# Reshaping a minibinder's interface with a four-helix bundle

The target, a four-helix bundle protein, poses a mixed chemical problem. Its site places nonpolar side chains, which favor burial, beside charged ones, which need water or a polar partner. A binder must cover the first kind without stranding the second.

Target sequence: MHKFKELEIWKKSRLYCSKIYSETAIFPLEEKFGLTNQLRRASVSIASNIAEGSSRSSNKDFSRFLEIAIGSAYEVETQLLISNDLGFLNEDKVVELTNELNEIIKMISRFRSTLKLNDV

Starting 76-residue minibinder: SAREELREILERLLREYLRGVRSLDELREGSDRAASEAAREFKRRHGGRFTIEDAAILMNFYSVALDELIEEFRRR

The two are predicted to dock like this:
Amino acid sequence: MHKFKELEIWKKSRLYCSKIYSETAIFPLEEKFGLTNQLRRASVSIASNIAEGSSRSSNKDFSRFLEIAIGSAYEVETQLLISNDLGFLNEDKVVELTNELNEIIKMISRFRSTLKLNDV
Amino acid sequence: SAREELREILERLLREYLRGVRSLDELREGSDRAASEAAREFKRRHGGRFTIEDAAILMNFYSVALDELIEEFRRR
């Protein structure tokens, strides 16, 4: 059984969710059930899938959940770019958020790579 | 302990792979290679065994080390 709260990939993903909530708080009210909701759900999914995967008994299952987390991260990146296109986020903020997100993706990907060494 | 051994291996390989690094891209690539080789070396030392716990320990050390290395590089 893994203590997911001690995983750096989980900690960074959790903190990132807080940033997404803060940055989307200023989105137009019309987006409450649009991009605001979508960004928040996708960002939470990153951390949630890391936590879910850590509860699994096999490297294969954990790796599969980390793959899902990466997919959610790409969803966030896409939605951040769309938010910039629509004027909800400025260029500097989008660059900051996507750079941090890409670092999280790389860390999750590296974690997945080490799990593949453990085929039993 | 496995924790101490993983930290030692990673730190040594980081020193080796990051020698002469001149860019942030090279730092990231070298660090990734060091982490991959640390896992392989640990696995070789332990009869091919590398558990989920071993992976978690290694990646937590790697995450902290990489953050510090990037911060140090950006101050130059």
């Amino acid at each position: 059984m893994h203590k997911f709260k001690e995983l750096e990939i989980w900690k960074k993903s959790r903190l990132y969710c807080s940033k997404i909530y803060s940055e989307t708080a200023i989105f137009p009210l019309e987006e409450k059930f649009g991009l605001t909701n979508q960004l928040r759900r996708a960002s939470v999914s990153i951390a949630s899938n890391i936590a879910e995967g850590s509860s699994r008994s096999s490297n294969k299952d954990f790796s599969r959940f980390l793959e899902i987390a990466i997919g959610s991260a790409y969803e966030v990146e896409t939605q951040l770019l769309i938010s910039n296109d629509l004027g909800f986020l400025n260029e500097d903020k989008v660059v900051e958020l996507t750079n941090e997100l890409n670092e999280i993706i790389k860390m999750i990907s590296r974690f997945r790579s080490t799990l593949k060494l453990n085929d039993v | 302990s496995a924790r101490e051994e993983l930290r030692e291996i990673l730190e040594r390989l980081l020193r080796e792979y990051l020698r002469g690094v001149r860019s942030l891209d090279e730092l990231r690539e070298g660090s990734d290679r060091a982490a991959s080789e640390a896992a392989r070396e640990f696995k070789r030392r332990h009869g091919g065994r590398f558990t989920i716990e071993d992976a978690a320990i290694l990646m937590n050390f790697y995450s902290v080390a990489l953050d510090e290395l990037i911060e140090e590089f950006r101050r130059r």

Every structure and outcome here comes from computational prediction, with no laboratory measurement behind it. Each mutant is made from, and compared with, the best design so far, called the reference. Mutations always refer to the binder.

## p.Arg28Tyr + p.Asn60Asp

Arg28, in helix 2, forms a salt bridge with target Glu103, near Lys106. Asn60, in helix 3, hydrogen-bonds to the target backbone at Glu6 and Glu8. After both mutations, the predicted interface is plausibly less stable.

No reliable pose emerges. A lost salt bridge or an aspartate facing glutamates could each be responsible.

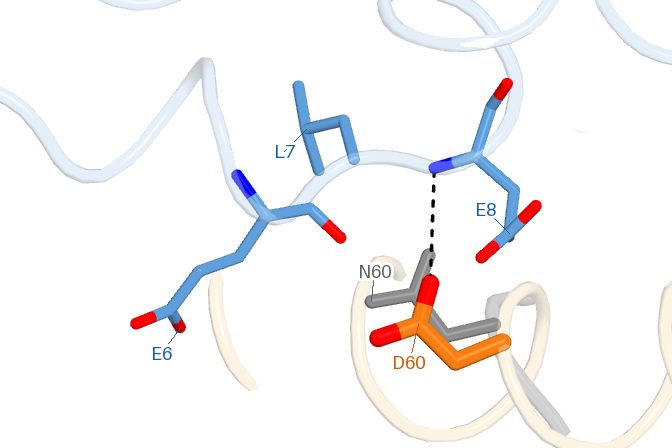
p.Asn60Asp, with the old side chain gray, the new one orange, and target Glu6, Leu7 and Glu8 blue. The close-ups each come from a single predicted structure, whose polar contacts are dashed; only those that persist from model to model count as bonds in the text.

## p.Glu53Tyr

Glu53, in helix 3, only grazes target His2. On this prediction, tyrosine would make binding weaker.

The mutant's placement is uncertain, and so faint an original contact does not explain the loss.

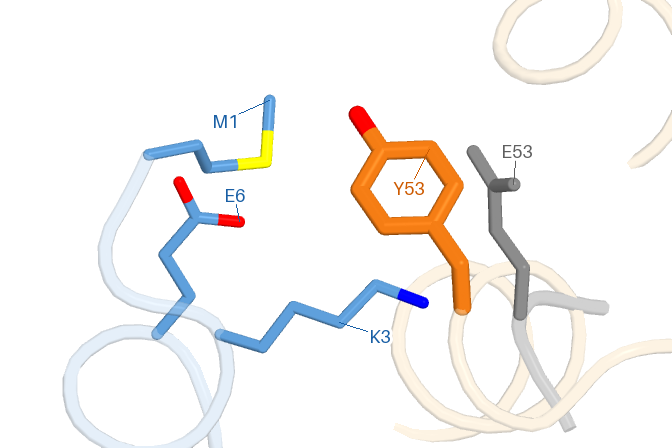
p.Glu53Tyr with target Met1, Lys3 and Glu6.

## p.Met59Gln

Met59, in helix 3, rests against target Arg110, Phe111 and Thr114. With glutamine, the modelled binder underperforms the reference.

It finds no convincing pose, perhaps because an amide is costlier to bury than methionine's nonpolar chain.

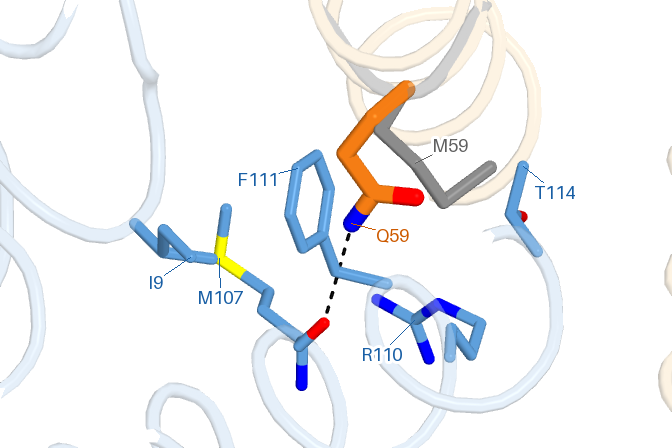
p.Met59Gln with target Arg110, Phe111 and Thr114.

## p.Arg28Tyr + p.Val64Gln

Arg28 pairs with target Glu103, while Val64, in helix 3, brushes target Glu8. In a word, the prediction for this pair is worse.

The new contacts are unresolved. Both mutants carrying Tyr28 lose ground, but neither isolates its effect.

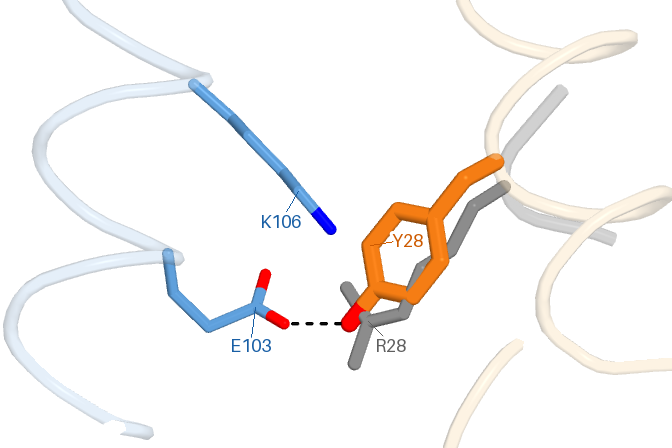
p.Arg28Tyr with target Glu103 and Lys106.

## p.Ser63Gly

Ser63, in helix 3, lies against target Glu8. With glycine, the computed interface is plausibly less stable.

No dependable pose results. Glycine removes the side chain and may also loosen the helix.

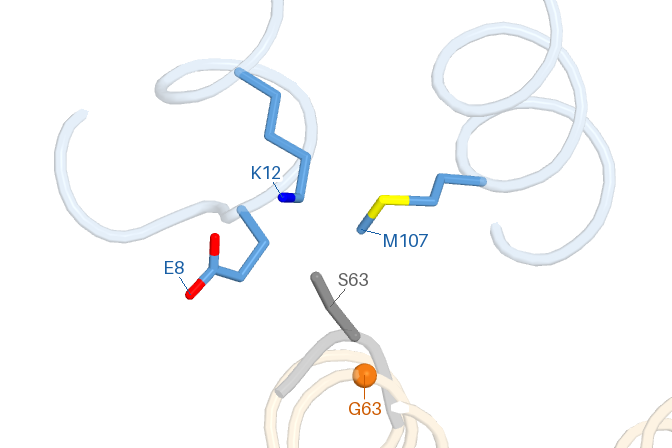
p.Ser63Gly with target Glu8, Lys12 and Met107.

## p.Val64Ile

Val64 scarcely reaches target Glu8. Isoleucine is predicted to make binding stronger, and this mutant becomes the reference.

Ile64 now nestles against that glutamate, although binder Met59 loses touch with target Thr114. The extra carbon probably closes a gap: even a charged residue has a hydrocarbon stem to pack against.

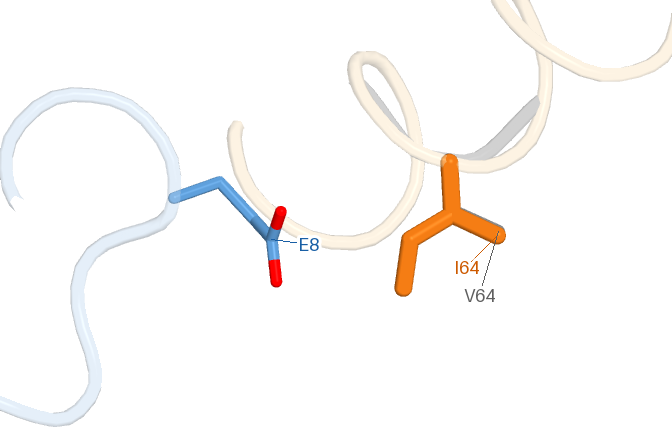
p.Val64Ile with target Glu8.

## p.Lys43Arg

Lys43, in helix 2, touches target Leu117 and hydrogen-bonds to its backbone. The arginine mutant is predicted to underperform the reference.

Arg43 keeps these interactions, and binder Ala55 gains contact with target Phe111, so the contacts leave the decline unexplained.

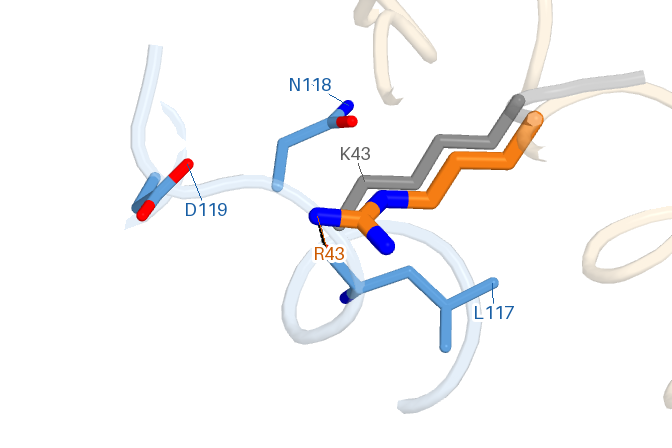
p.Lys43Arg with target Leu117, Asn118 and Asp119.

## p.Ser63Ala

In the current reference, Ser63 meets target Glu8 and Met107. The computed verdict on alanine is neutral, and the reference keeps serine.

Ala63 touches the same residues, while binder Asn60 adds contact with target Leu7. The hydroxyl appears dispensable.

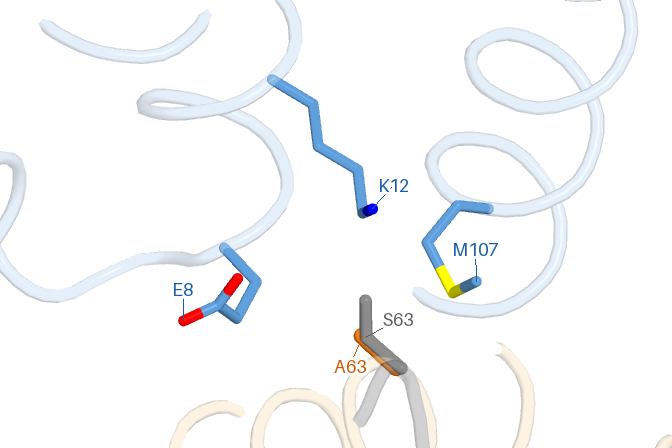
p.Ser63Ala with target Glu8, Lys12 and Met107.

## p.Phe50Arg

Phe50, in the loop before helix 3, leans on target Thr114 and makes a backbone hydrogen bond to target Asn118. With arginine, the predicted interface is plausibly far less stable.

The binder cannot be placed reliably. This part of the loop may tolerate a charge poorly.

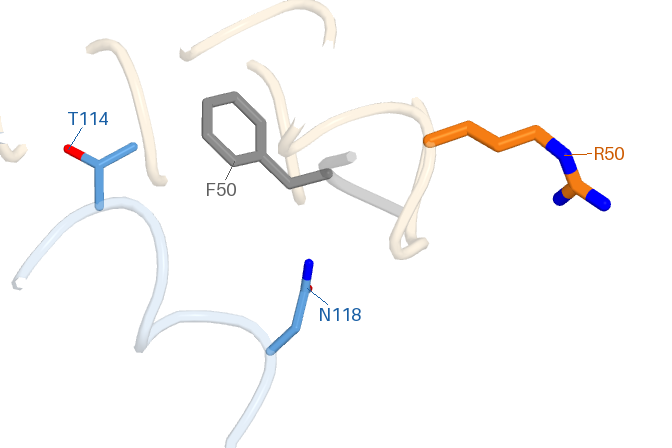
p.Phe50Arg laid onto the earlier design's pose, with target Thr114 and Asn118.

## p.Ile52Glu

Ile52, in helix 3, sits against target Asn59, Phe62 and Leu115. On this prediction, glutamate would make binding much weaker.

No trustworthy pose appears. Burying a carboxylate beside phenylalanine and leucine likely costs hydration with little in return.

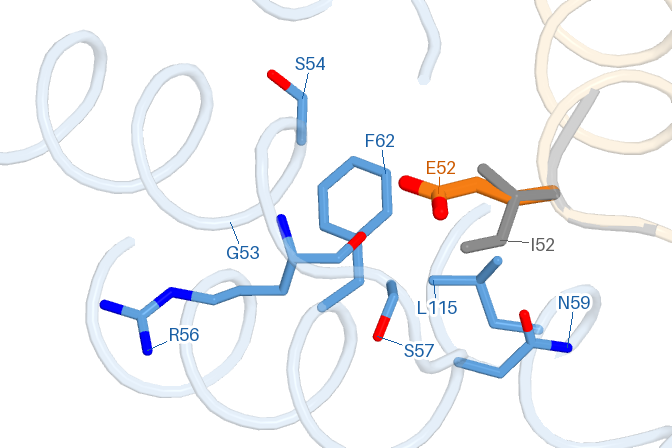
p.Ile52Glu laid onto the earlier design's pose, with target Asn59, Phe62 and Leu115.

## p.Met59Arg

Met59 now contacts target Met107, Arg110 and Phe111. With arginine, the modelled binder falls far below the reference.

Its pose is uncertain. As with glutamine, polarity probably suits this patch badly, and target Arg110 may add repulsion.

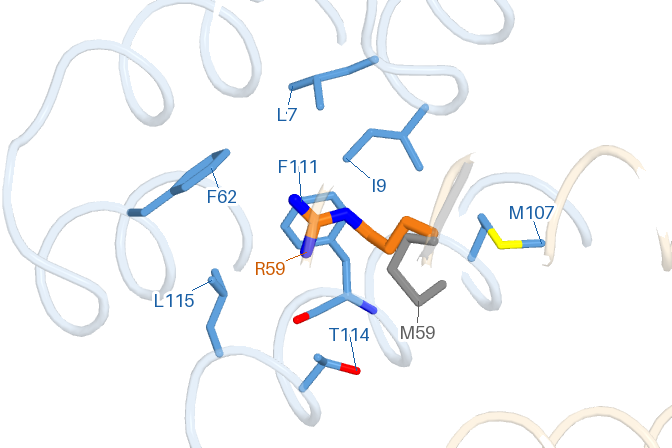
p.Met59Arg laid onto the earlier design's pose, with target Met107, Phe111 and Thr114.

## p.Asn60Tyr

Asn60 lies against target Glu8 and hydrogen-bonds to the backbone there and at Glu6. In short, tyrosine is predicted to be far worse.

The contacts cannot be assigned. A bulky ring probably cannot reproduce the small amide's hydrogen-bond geometry.

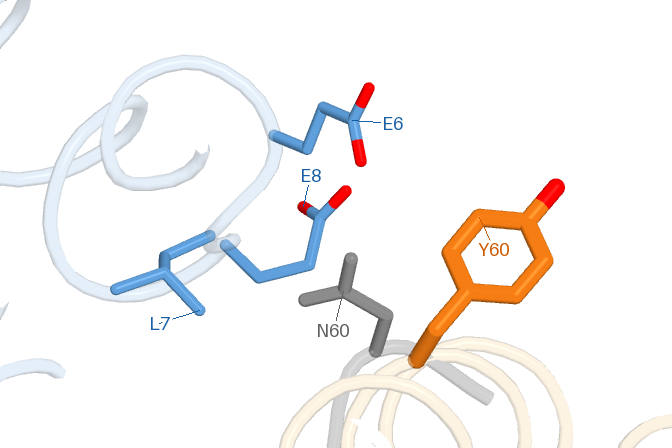
p.Asn60Tyr with target Glu6, Leu7 and Glu8.

## p.Asp67Gln

Asp67, in helix 3, forms a salt bridge with target Lys12. After the change to glutamine, the computed interface is plausibly less stable.

No clear pose emerges, but losing the charge pair is a likely cause.

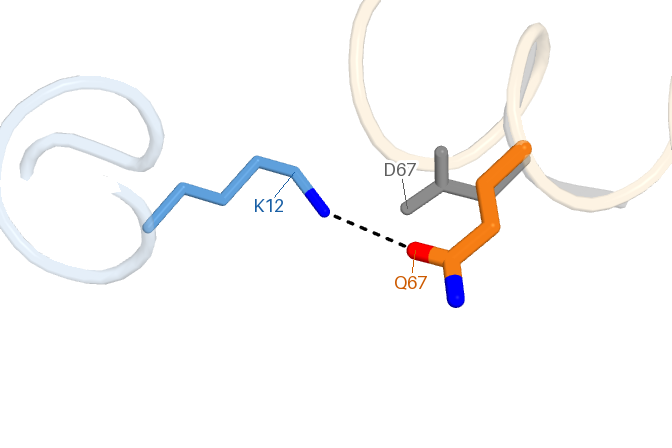
p.Asp67Gln with target Lys12.

## p.Phe50Met

Phe50 touches target Thr114, with its backbone hydrogen-bonded to target Asn118. Methionine is predicted to make binding much stronger, and it joins Ile64 in the reference.

Met50 trades those contacts for a backbone hydrogen bond to target Asn59. Binder Lys43 leaves target Leu117 for the backbone of Ser113 and Thr114, and the backbone of binder Arg40 bonds to target Asn118. A slimmer, still nonpolar side chain may let the loop and helix 2 settle differently.

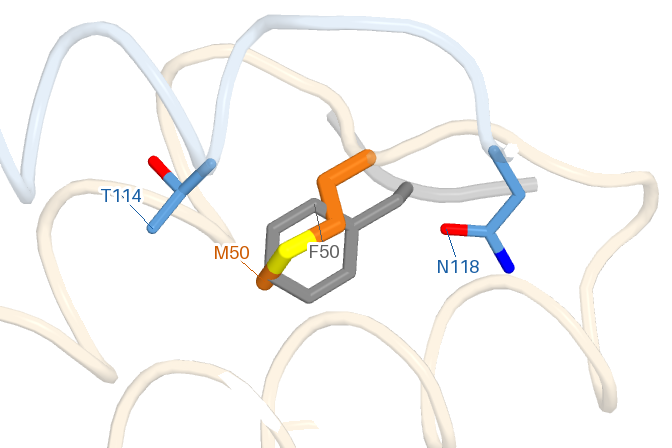
p.Phe50Met with target Thr114 and Asn118.

## p.Lys43Val + p.Met50Ile

Lys43 hydrogen-bonds to the target backbone at Ser113, Thr114 and Lys116, and touches Thr114 and Asn118. Met50's backbone bonds to target Asn59. The double mutant outperforms the reference in the prediction and replaces it.

Val43 and binder Arg40 rest on target Leu117, and Ile50's backbone bonds to target Asn59 and Asn118. Binder Ala56 meets target Phe111, although binder Arg40 and Gly48 lose their bonds to Asn118. Nonpolar packing may outweigh the lost hydrogen bonds, but neither mutation can be credited alone.

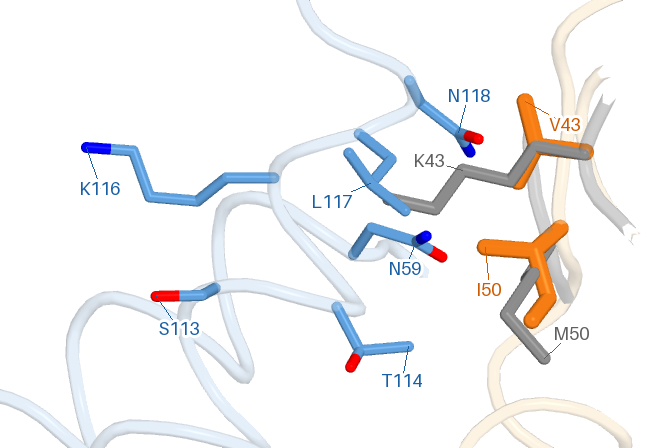
p.Lys43Val + p.Met50Ile with target Asn59, Thr114, Leu117 and Asn118.

## p.Ile50Leu + p.Leu66Ala

Ile50's backbone engages target Asn59 and Asn118, while Leu66, in helix 3, skims target Met107. Summed up, the prediction is far worse.

No reliable pose remains. Altered branching could disturb the loop, or alanine could weaken the binder's own packing; the effects cannot be separated.

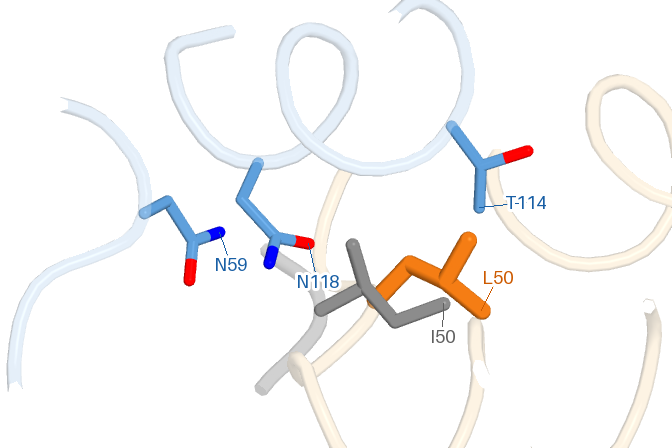
p.Ile50Leu with target Asn59, Thr114 and Asn118.

## p.Ser63Asn

Ser63 fits against target Glu8 and Met107. With asparagine, the modelled interface is plausibly much less stable.

Asn63 keeps those neighbors, but binder Ser36 loses its hydrogen bond to target Arg110, and binder Tyr62 parts from target Met107. Since alanine is tolerated, the added bulk probably displaces nearby contacts.

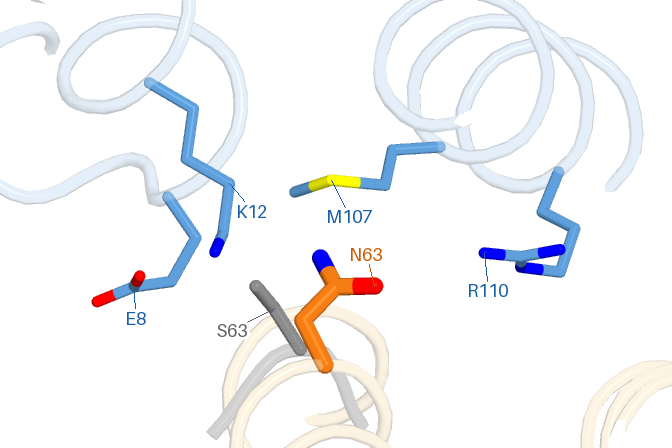
p.Ser63Asn with target Glu8, Met107 and Arg110.

## p.Arg40Met + p.Glu53Asp

Arg40, in helix 2, lies on target Leu117, and Glu53 hardly reaches target Lys3. On this prediction, the pair would leave binding about the same, so the reference stands.

Met40 preserves the leucine contact, and Asp53 forms a salt bridge with the lysine. That bridge may merely repay its cost in lost hydration, or the mutations may offset each other.

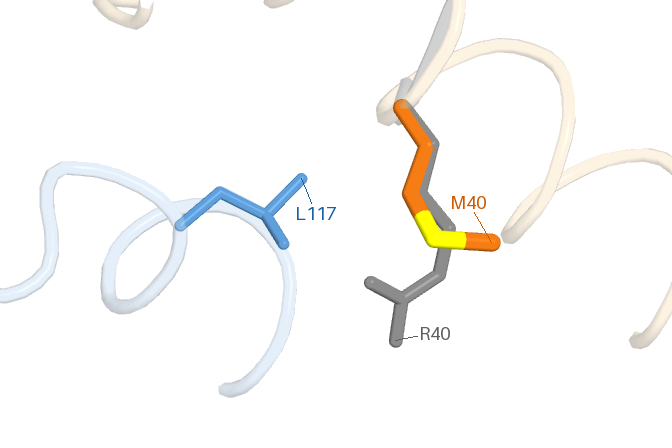
p.Arg40Met with target Leu117.

## p.Tyr62Gln

Tyr62, in helix 3, covers target Met107 and Arg110. The glutamine mutant is predicted to underperform the reference by a wide margin.

Gln62 only brushes Arg110, and binder Ala35 and Ser36 lose their contacts with it. Gains elsewhere, including binder Asp32 against that arginine, do not compensate. The broad ring likely holds Arg110 in place for its other partners.

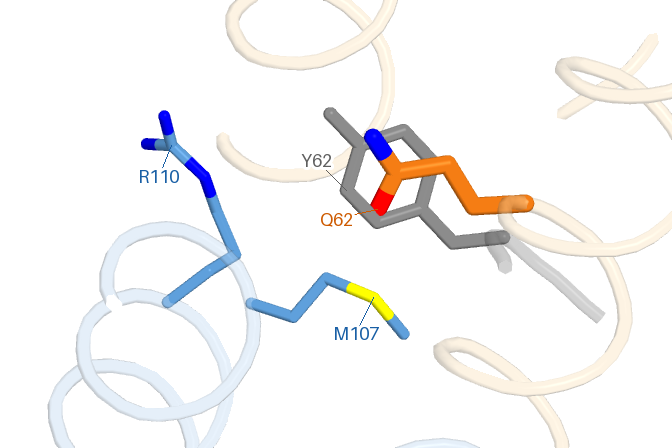
p.Tyr62Gln with target Met107 and Arg110.

## The resulting design: p.Lys43Val + p.Phe50Ile + p.Val64Ile

The best design overall carries these three mutations, with position 50 reached by way of methionine. Its interface is confidently modelled and predicted to be far better than that of the start.

Final sequence: SAREELREILERLLREYLRGVRSLDELREGSDRAASEAAREFVRRHGGRITIEDAAILMNFYSIALDELIEEFRRR

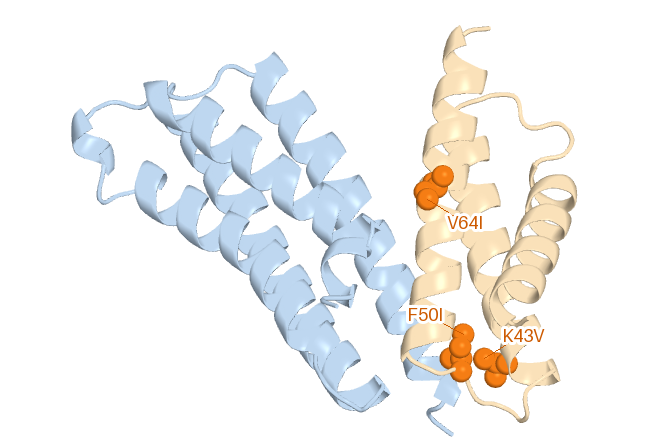
The final complex, with the target pale blue, the binder pale orange, and side chains that differ from the start as orange spheres.

## What this target wants

The predictions favor a largely nonpolar face on binder helix 3: Ile52 against target Phe62, Met59 against Phe111, Tyr62 across Met107 and Arg110, and Ile64 against Glu8. They also favor a small residue at binder position 63, serine or alanine, and well-matched polar groups: Asn60 for the target backbone and Asp67 for target Lys12. The best model retains salt bridges from binder Arg28 and Asp32 to target Glu103 and Arg110, though neither is tested alone.

In the binder's loop, the predictions favor methionine over phenylalanine at position 50, and better still isoleucine combined with Val43, which meets target Leu117.

They disfavor arginine at binder positions 43 and 50, glutamate at 52, polar replacements at 59, tyrosine at 53 or 60, glutamine at 62 or 67, glycine or asparagine at 63, and Leu50 paired with Ala66.